Shaping a minibinder against a bacterial N-acetyltransferase

The target is a protein N-acetyltransferase of the RimJ/RimL family from Caenispirillum bisanense. Its site is a largely helical surface, which a 63-residue minibinder meets with a sheet of strands.

Target sequence: MTGAGAEVLLETARLRLRRFTPDDAPHVLELDGDPAVVGPTGTFLKAGNRIPDATWSLTHTLGRFLAANGRDGPFGYWLAEDRAEAAFCGWFRFTRDGGDPAVVELGYRMRSALWGRGLATEGARALVARAFAEPAVERVVATARADNVGSCRVLEKAGLSLVGRFTGDGDLVRVAYACERGAWAGAAAPAE

Starting binder: MKKRKRKILKEVKFKFKGKKYKLYYFEDGSVETFKFEDGKVYEYDEEDESNFEITKEEFEEFI

The predicted pose of the binder on its target:
Amino acid sequence: MTGAGAEVLLETARLRLRRFTPDDAPHVLELDGDPAVVGPTGTFLKAGNRIPDATWSLTHTLGRFLAANGRDGPFGYWLAEDRAEAAFCGWFRFTRDGGDPAVVELGYRMRSALWGRGLATEGARALVARAFAEPAVERVVATARADNVGSCRVLEKAGLSLVGRFTGDGDLVRVAYACERGAWAGAAAPAE
Amino acid sequence: MKKRKRKILKEVKFKFKGKKYKLYYFEDGSVETFKFEDGKVYEYDEEDESNFEITKEEFEEFI
């Protein structure tokens, strides 16, 4: 039930990351319905950055988020809200659905009104640290469209490095980022 | 031969861009969403990538 989905994973200086609940449906629609958010992510075919139908968005996007609750320890999709007022900020992907439990996939969406404040970087940094607190995790990965400069900067600031380029769905050029545990441990303990 | 309906754990009603929606969260973890417009009920068909009208009876039998 939705009460169990209110679990809090972590807090940063400004953010609280918590499980999605069914009551978060309007938040999902706000993000999926914002062309500024949707266009740079490459969610839609190259024929246009089509906004998904609201019923599809809730059934599939929110449905996917809810289905991940409680299925894989700290991993899943996490709603980001402001700590001070619990105002919706966006969400983070923090999953191991690539078939290798040593590899965590990181992603995010933030309300366009909140860009430029370092919130995505703040949340992403906290999640990279959280991933490597799990002993089995050896690598954090993320992908973004090559032309999504904002997301690429967030990933770099969170400690991920560019490791490849590839052509994705719709002939969109994408970049792959990764952070290895060894690189993270060296950076986190520079006094060694 | 009647099959047991999925148990609804939560119903969420809200309005978005002038249209009314009901979202149902079921015991099996699935979600179903319906749009209500001009006194009619619509469901999304993934194969046609469009909303299609269902009757009130069909909607009530679904939930």

Every complex here is a prediction, and every effect on binding is computed from it, not measured. Each round changes the running best, at first the starting binder. Changed residues belong to the binder, and the residues they touch belong to the target.

Round 1. We try p.Leu23Ile, p.Val31Phe and p.Tyr44Phe. Leu23 rests on the target's Leu58, Val31 on Thr59 and Gly63, and Tyr44 on Asp53 and Trp56. Is the variant predicted to hold on as well as before? Result: No, it holds less well. No reliable placement emerges. Phenylalanine may be too bulky at 31, though any of the changes could be responsible.

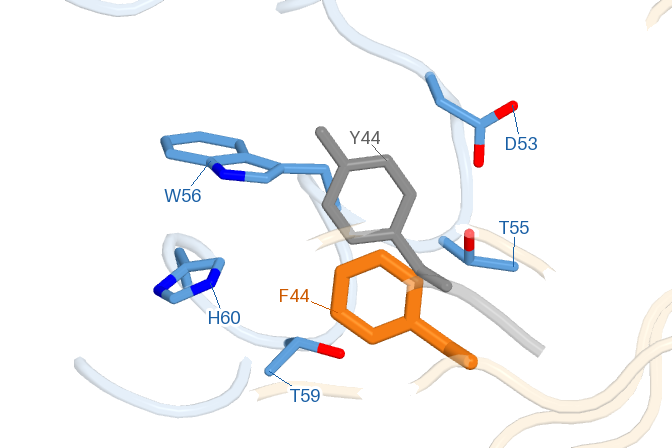
The p.Tyr44Phe change near Asp53, Trp56 and His60, with the old side chain gray, the new one orange and target residues blue. Here and below, any dashes link polar atoms that lie close in one sampled model; the discussion ignores those that don't recur across predictions.

Round 2. Next come p.Lys17Ala, p.Glu32Arg and p.Lys35Leu, whose original residues only graze the target's Gly33, Thr59 and Thr55, respectively. Do they improve or spoil predicted binding? Result: They spoil it. Ala17 has no lasting contact, the others still graze, and binder Val12 leaves target Asp23. Such small differences hardly explain the decline.

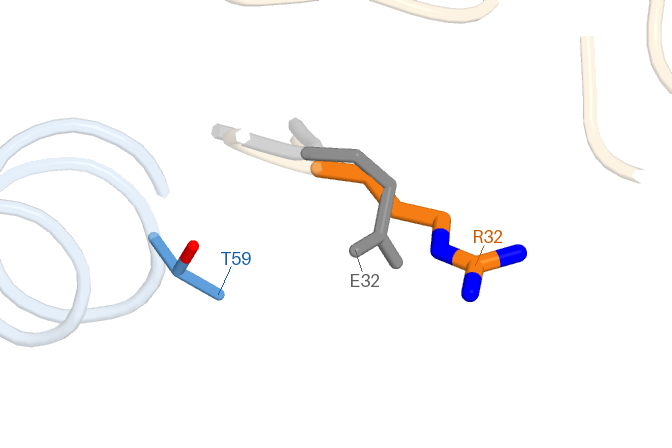
The p.Glu32Arg change beside target Thr59.

Round 3. Take p.Phe16Met, p.Phe34Gly and p.Glu46Asp. Phe16 lies against the target's Leu29, Phe34 brushes Thr55, and Glu46 packs and hydrogen-bonds with His60. Does predicted binding go down? Result: Yes, it does. Met16 reaches Pro26, Leu29 and Glu30, but the shorter Asp46 loses His60, and several neighboring contacts go. Glycine may also weaken the third strand.

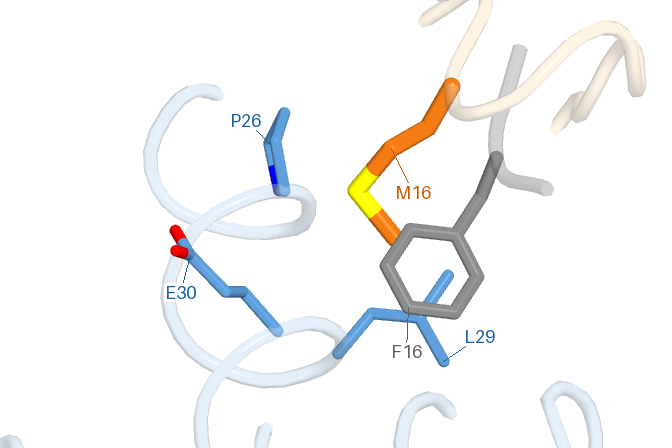
The p.Phe16Met change with target Pro26, Leu29 and Glu30.

Round 4. Consider p.Met1Leu and p.Val31Ile. Met1 has no stable partner, while Val31 meets the target's Thr59 and Gly63. Does the modelled hold stay as good? Result: Yes, it is even better, and this becomes the running best. Leu1 stays free and Ile31 touches Gly63. Binder Tyr44 gains packing with Thr55 and Thr59 and a hydrogen bond to His60, while binder Thr33 loses Thr55 and its hydrogen bonds to Thr59. The extra carbon at 31 perhaps reseats the sheet, but it is not tested alone.

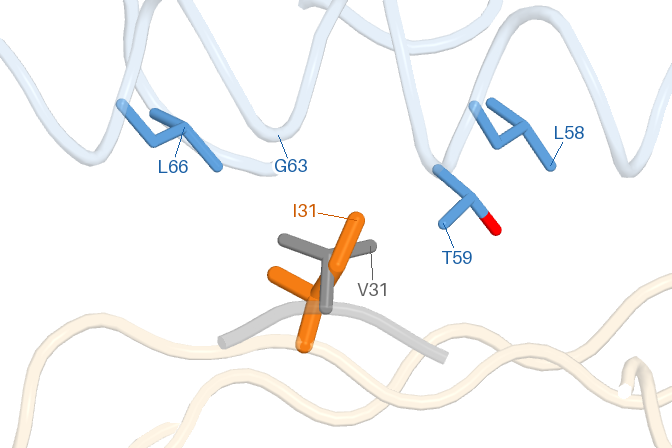
The p.Val31Ile change facing target Leu58, Thr59, Gly63 and Leu66.

Round 5. Now we make p.Leu23Phe, p.Ile31Phe, p.Glu46Ser and p.Asn51Tyr. Leu23 contacts the target's Leu58, Ile31 Gly63, and Glu46 Thr59; Asn51 hydrogen-bonds to Asp53 and Thr55. Is this expected to help or harm binding? Result: It harms it greatly. The binder cannot be placed with confidence, possibly because the added rings crowd the space between sheet and helix.

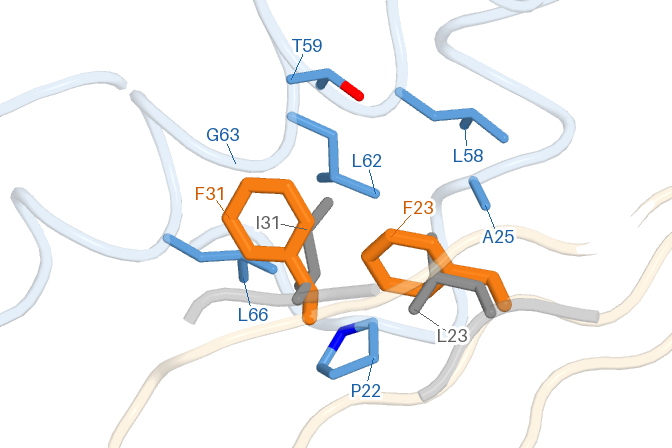
The p.Leu23Phe and p.Ile31Phe changes near target Leu58, Thr59, Leu62 and Gly63.

Round 6. Here are p.Phe14Leu, p.Asp28Asn and p.Glu46Pro. Phe14 covers the target's Ala25, Pro26, Leu29 and Leu58, Asp28 has no steady partner, and Glu46 leans on Thr59. Does computed binding fall? Result: No, it rises, and all these changes carry forward. Leu14 keeps only Leu29, Pro46 skims Thr59 and His60, and Asn28 stays free. Binder Thr33 regains Thr55 and a hydrogen bond to Thr59, and binder Glu49 bonds to Trp56. A smaller side chain at 14 or a stiffer loop at 46 may let the sheet settle.

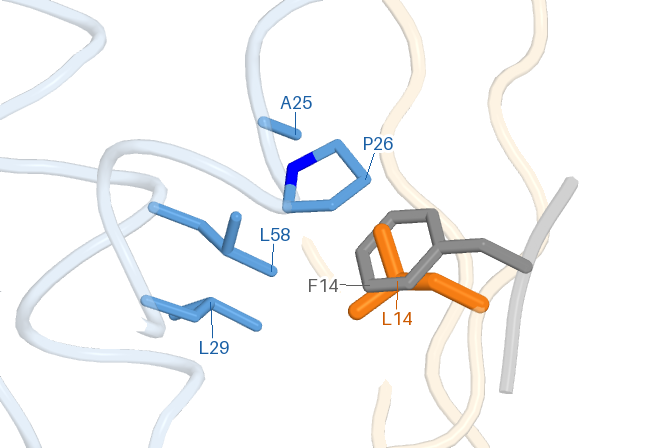
The p.Phe14Leu change with target Ala25, Pro26, Leu29 and Leu58.

Round 7. We combine p.Lys17Arg, p.Thr33Val, p.Glu43Ile and p.Phe52Ile. Lys17 grazes the target's Gly33 and Ile51; Thr33 packs against Thr55 and Leu58 and hydrogen-bonds to Thr59. The other two make no lasting contact. Is the predicted grip preserved? Result: Yes, and improved, giving a new running best. Arg17 hydrogen-bonds to the Gly33 backbone, Val33 keeps the packing without the hydrogen bond, and both new isoleucines stay off the target. Arginine's reach and valine's nonpolar surface are plausible contributors, though neither is isolated.

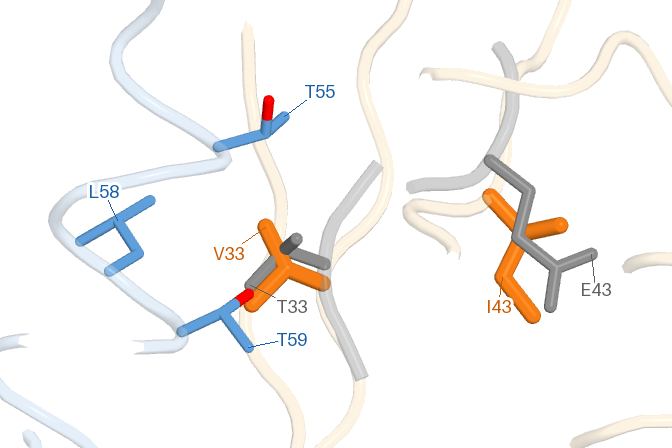
The p.Thr33Val and p.Glu43Ile changes, with target Thr55, Leu58 and Thr59.

Round 8. What about p.Val33Met, p.Lys35Gly, p.Tyr44His and p.Pro46Gly? Val33 sits on the target's Thr55 and Leu58, and Lys35 now forms a salt bridge with Asp53. Tyr44 spans Thr55, Trp56, Thr59 and His60, and Pro46 skims the last two. Is predicted binding improved or spoiled? Result: It is badly spoiled, with no dependable arrangement. Losing the lysine's charge, shrinking the ring and adding flexible glycines could all contribute.

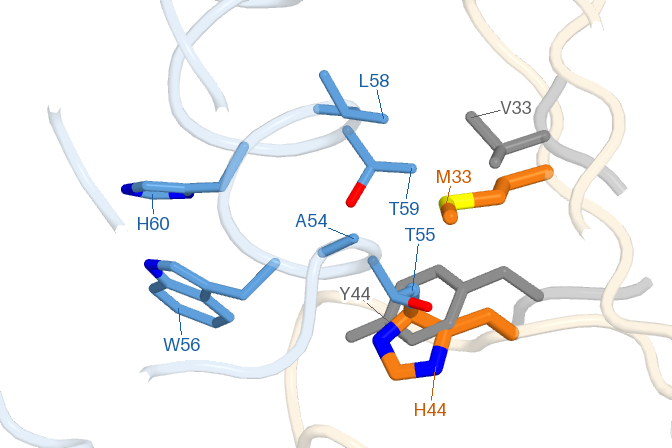
The p.Tyr44His and p.Val33Met changes by target Thr55, Trp56, Leu58 and His60.

Round 9. Try p.Ile31Met and p.Glu49Asp. Ile31 now rests on the target's Thr59, and Glu49 hydrogen-bonds to Trp56. Does modelled binding drop? Result: Yes, it drops. Met31 touches both Thr59 and Gly63, while Asp49 only brushes Trp56. Aspartate is probably too short for the hydrogen bond, and methionine may suit a strand less well than branched isoleucine.

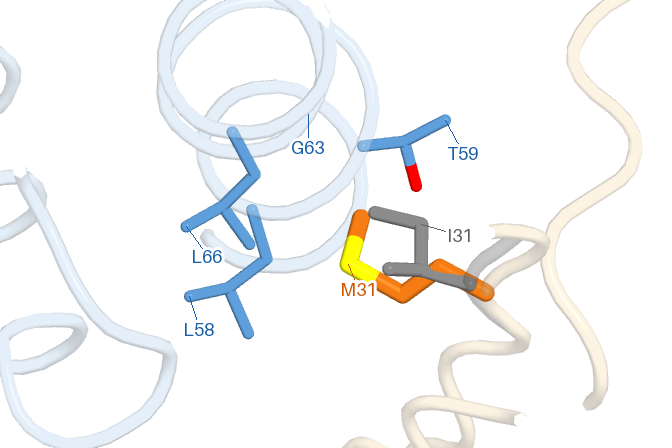
The p.Ile31Met change near target Thr59, Gly63 and Leu66.

Round 10. We make p.Lys10Thr, p.Leu14Asp, p.Leu23Met and p.Lys35Val. Lys10 lies on the target's Pro22 and pairs with Asp23, Leu14 meets Leu29 and Leu58, Leu23 meets Leu58, and Lys35 pairs with Asp53. Is the variant expected to hold as well? Result: No, far less well, and its position becomes uncertain. Removing the salt-bridging lysines and putting a charge among leucines are both likely to be costly.

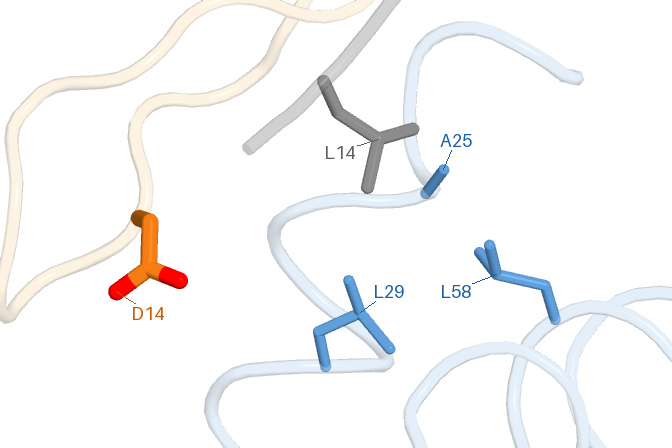
The p.Leu14Asp change, overlaid on the earlier pose, with target Ala25, Leu29 and Leu58.

Round 11. Consider p.Lys10Tyr, p.Tyr25Leu, p.Ile31His and p.Asn51Tyr. Lys10 engages the target's Pro22 and Asp23, Tyr25 Pro22 and Leu66, Ile31 Thr59, and Asn51 Thr55. Do these help or hurt in the prediction? Result: They hurt a great deal, and the binder shifts. Tyr10 gives up the salt bridge while reaching Leu66 and Asn69, Leu25 moves to Leu66 and Ala67, His31 only grazes Thr59, and Tyr51 keeps Thr55. Binder Arg17 loses Gly33, and binder Tyr21 and Val33 lose Thr55. The new contacts apparently cannot replace the old.

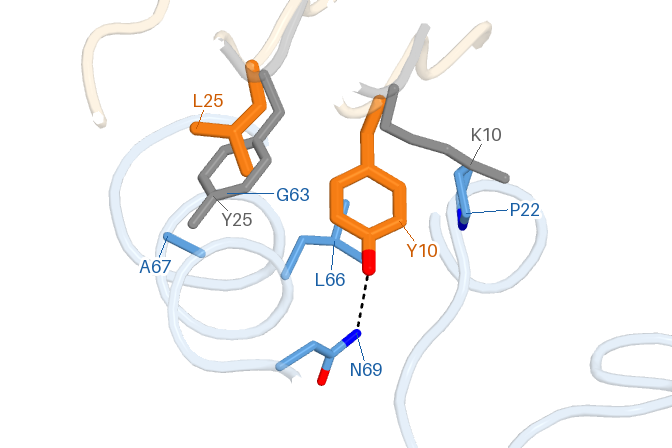
The p.Lys10Tyr and p.Tyr25Leu changes, with the old binder overlaid on the new pose, near target Pro22, Leu66, Ala67 and Asn69.

Round 12. Take p.Val12Thr, p.Phe16Asn, p.Ile31Val and p.Glu49Val. Val12 touches the target's Pro22, Phe16 covers Leu29, Ile51 and Ala54, Ile31 meets Thr59, and Glu49 bonds to Trp56. Does predicted binding weaken? Result: Yes, sharply. Thr12 and Val49 scarcely reach their partners, Val31 moves to Gly63, and Asn16 loses Ile51, which binder Arg17 picks up. Polar groups at 12 and 16 probably suit these nonpolar patches poorly, and valine cannot replace Glu49's hydrogen bond.

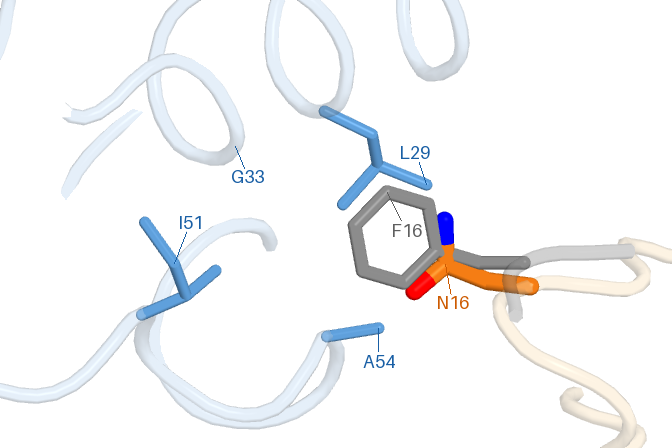
The p.Phe16Asn change with target Leu29, Ile51 and Ala54.

Round 13. Now come p.Arg17His, p.Tyr44Met and p.Glu49Leu. The original residues hydrogen-bond to the target's Gly33 backbone, His60 and Trp56, respectively, and Tyr44 also packs along the helix. Does the computed hold survive? Result: No, it is much weaker. His17 loses contact, while Met44 keeps the packing and Leu49 lies against Trp56. All those hydrogen bonds are gone, suggesting that packing alone is not enough here.

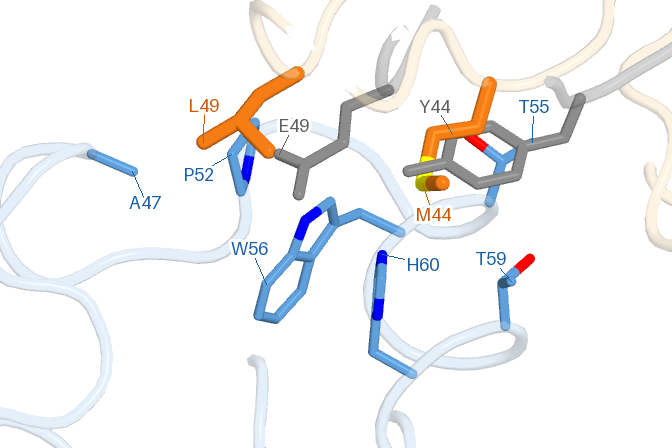
The p.Tyr44Met and p.Glu49Leu changes near target Thr55, Trp56, Thr59 and His60.

Round 14. We try p.Phe16Ile, p.Val33Asn, p.Tyr44Leu and p.Glu49Asn. Phe16 covers the target's Leu29, Ile51 and Ala54, Val33 meets Thr55 and Leu58, Tyr44 bonds to His60, and Glu49 to Trp56. Is expected binding better or worse? Result: Far worse, with no trustworthy placement. Losing broad rings and setting an amide against Leu58 may both matter.

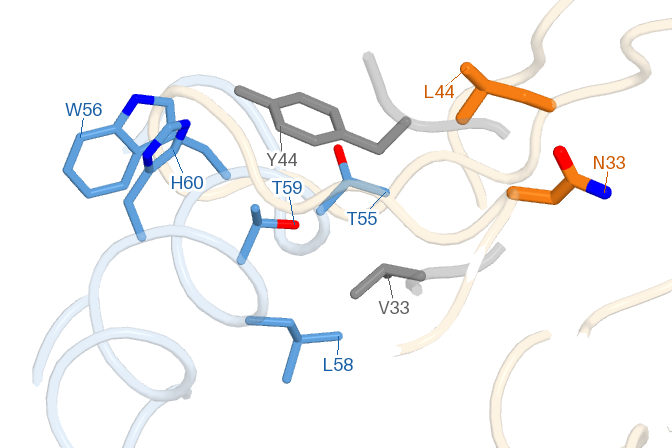
The p.Tyr44Leu and p.Val33Asn changes, overlaid on the earlier pose, with target Thr55, Trp56, Leu58 and His60.

Round 15. Here are p.Tyr21Gln, p.Val33Leu, p.Lys35Gln and p.Tyr44Asp. Tyr21 lies on the target's Ala54 and Thr55 and, like Lys35, engages Asp53. Val33 meets Thr55 and Leu58, and Tyr44 spans the helix from Thr55 to His60. Does modelled binding decline? Result: Yes, steeply, and no clear docking position remains. Everything changed surrounds the start of this helix, so its support is probably stripped away together.

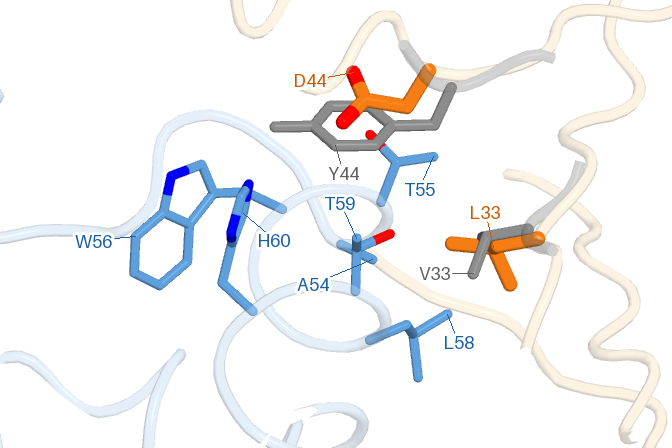
The p.Tyr44Asp and p.Val33Leu changes, overlaid on the earlier pose, with target Thr55, Trp56, Leu58 and His60.

Round 16. Consider p.Arg6Gly, p.Glu11Lys and p.Val41Ile, at positions with no steady target contact. Is the variant predicted to hold as well? Result: Yes, about as well, and the running best stays. The new residues also remain off the target, which likely explains the tie, although binder Leu14 slips from Leu58.

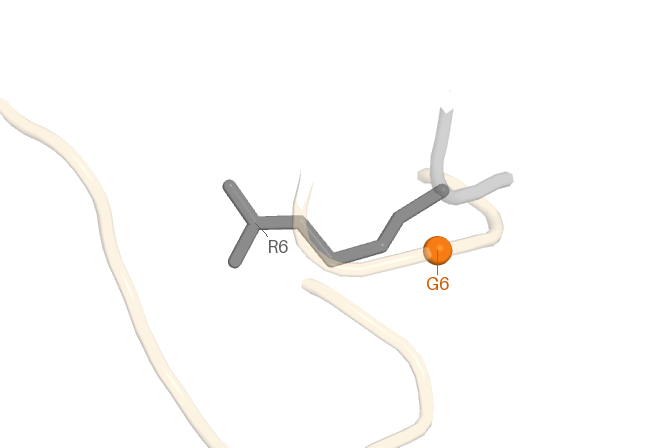
The p.Arg6Gly change, with no target residue close enough to draw.

Round 17. Take p.Lys10Arg, p.Phe16Met, p.Arg17Ala and p.Tyr21Ala. Lys10 pairs with the target's Asp23, Phe16 covers Leu29, Ile51 and Ala54, Arg17 bonds to Gly33, and Tyr21 engages Asp53, Ala54 and Thr55. Do they improve or spoil computed binding? Result: They spoil it severely, leaving the binder's position unresolved. Arginine preserves the charge at 10, so the alanines, which remove hydrogen bonds and packing surface, are likelier suspects.

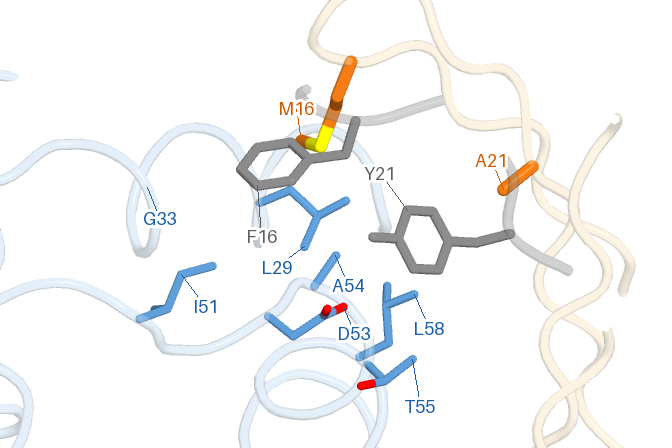
The p.Phe16Met and p.Tyr21Ala changes, overlaid on the earlier pose, with target Leu29, Ile51, Asp53 and Ala54.

Round 18. We pair p.Val33Gln with p.Asn51Asp. Val33 rests on the target's Thr55 and Leu58, and Asn51 packs and hydrogen-bonds with Thr55. Does predicted binding go down? Result: Yes, a long way, and no convincing complex forms. Glutamine may be too long for a spot that accepts threonine and valine, and the binder's new aspartate may repel target Asp53.

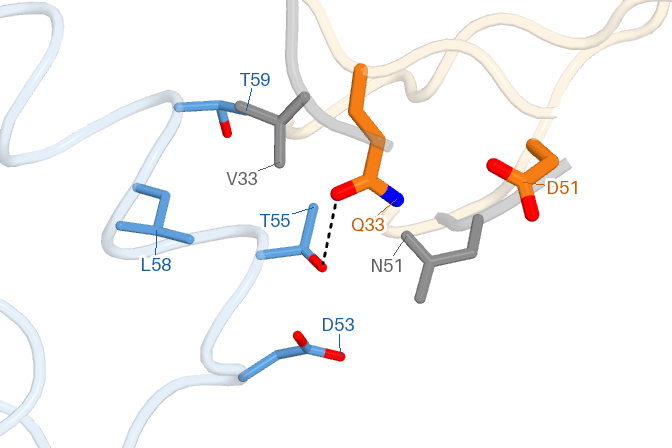
The p.Val33Gln and p.Asn51Asp changes near target Asp53, Thr55, Leu58 and Thr59.

The best design overall comes from round 7 and carries the changes of rounds 4, 6 and 7. Its interface is confidently modelled, and its predicted binding is far better than the starting binder's.

Final binder: LKKRKRKILKEVKLKFRGKKYKLYYFENGSIEVFKFEDGKVYIYDPEDESNIEITKEEFEEFI

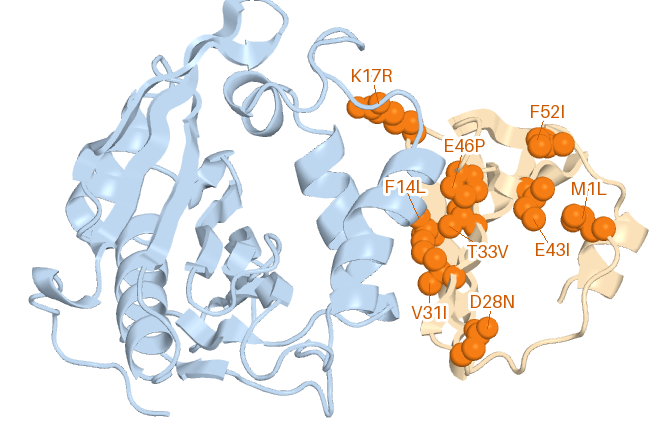
The whole final complex, with the target pale blue, the binder pale orange and side chains that differ from the start as orange spheres.

So what does this target want? Since changes always come in groups, preferences at single positions are inferences. The predictions favor a compact nonpolar center: binder Leu14 and Leu23 against target Leu29 and Leu58, and branched Ile31 and Val33 against the helix bearing Thr55 and Thr59. Around it, binder Val12 and Tyr25 cover target Pro22, and Phe16 covers target Leu29, Ile51 and Ala54.

At the rim, they favor side chains that reach polar partners. Binder Tyr44 and Tyr21 combine packing with hydrogen bonds to target His60 and Asp53. Binder Lys10 and Lys35 pair with target Asp23 and Asp53, while binder Arg17, Glu49 and Asn51 hydrogen-bond to the target's Gly33 backbone, Trp56 and Thr55.

The predictions argue against rings at binder position 31, anything larger than valine or threonine at 33, charged or polar groups at 14 and 16, and giving up the rim's hydrogen bonds and salt bridges, even where packing remains.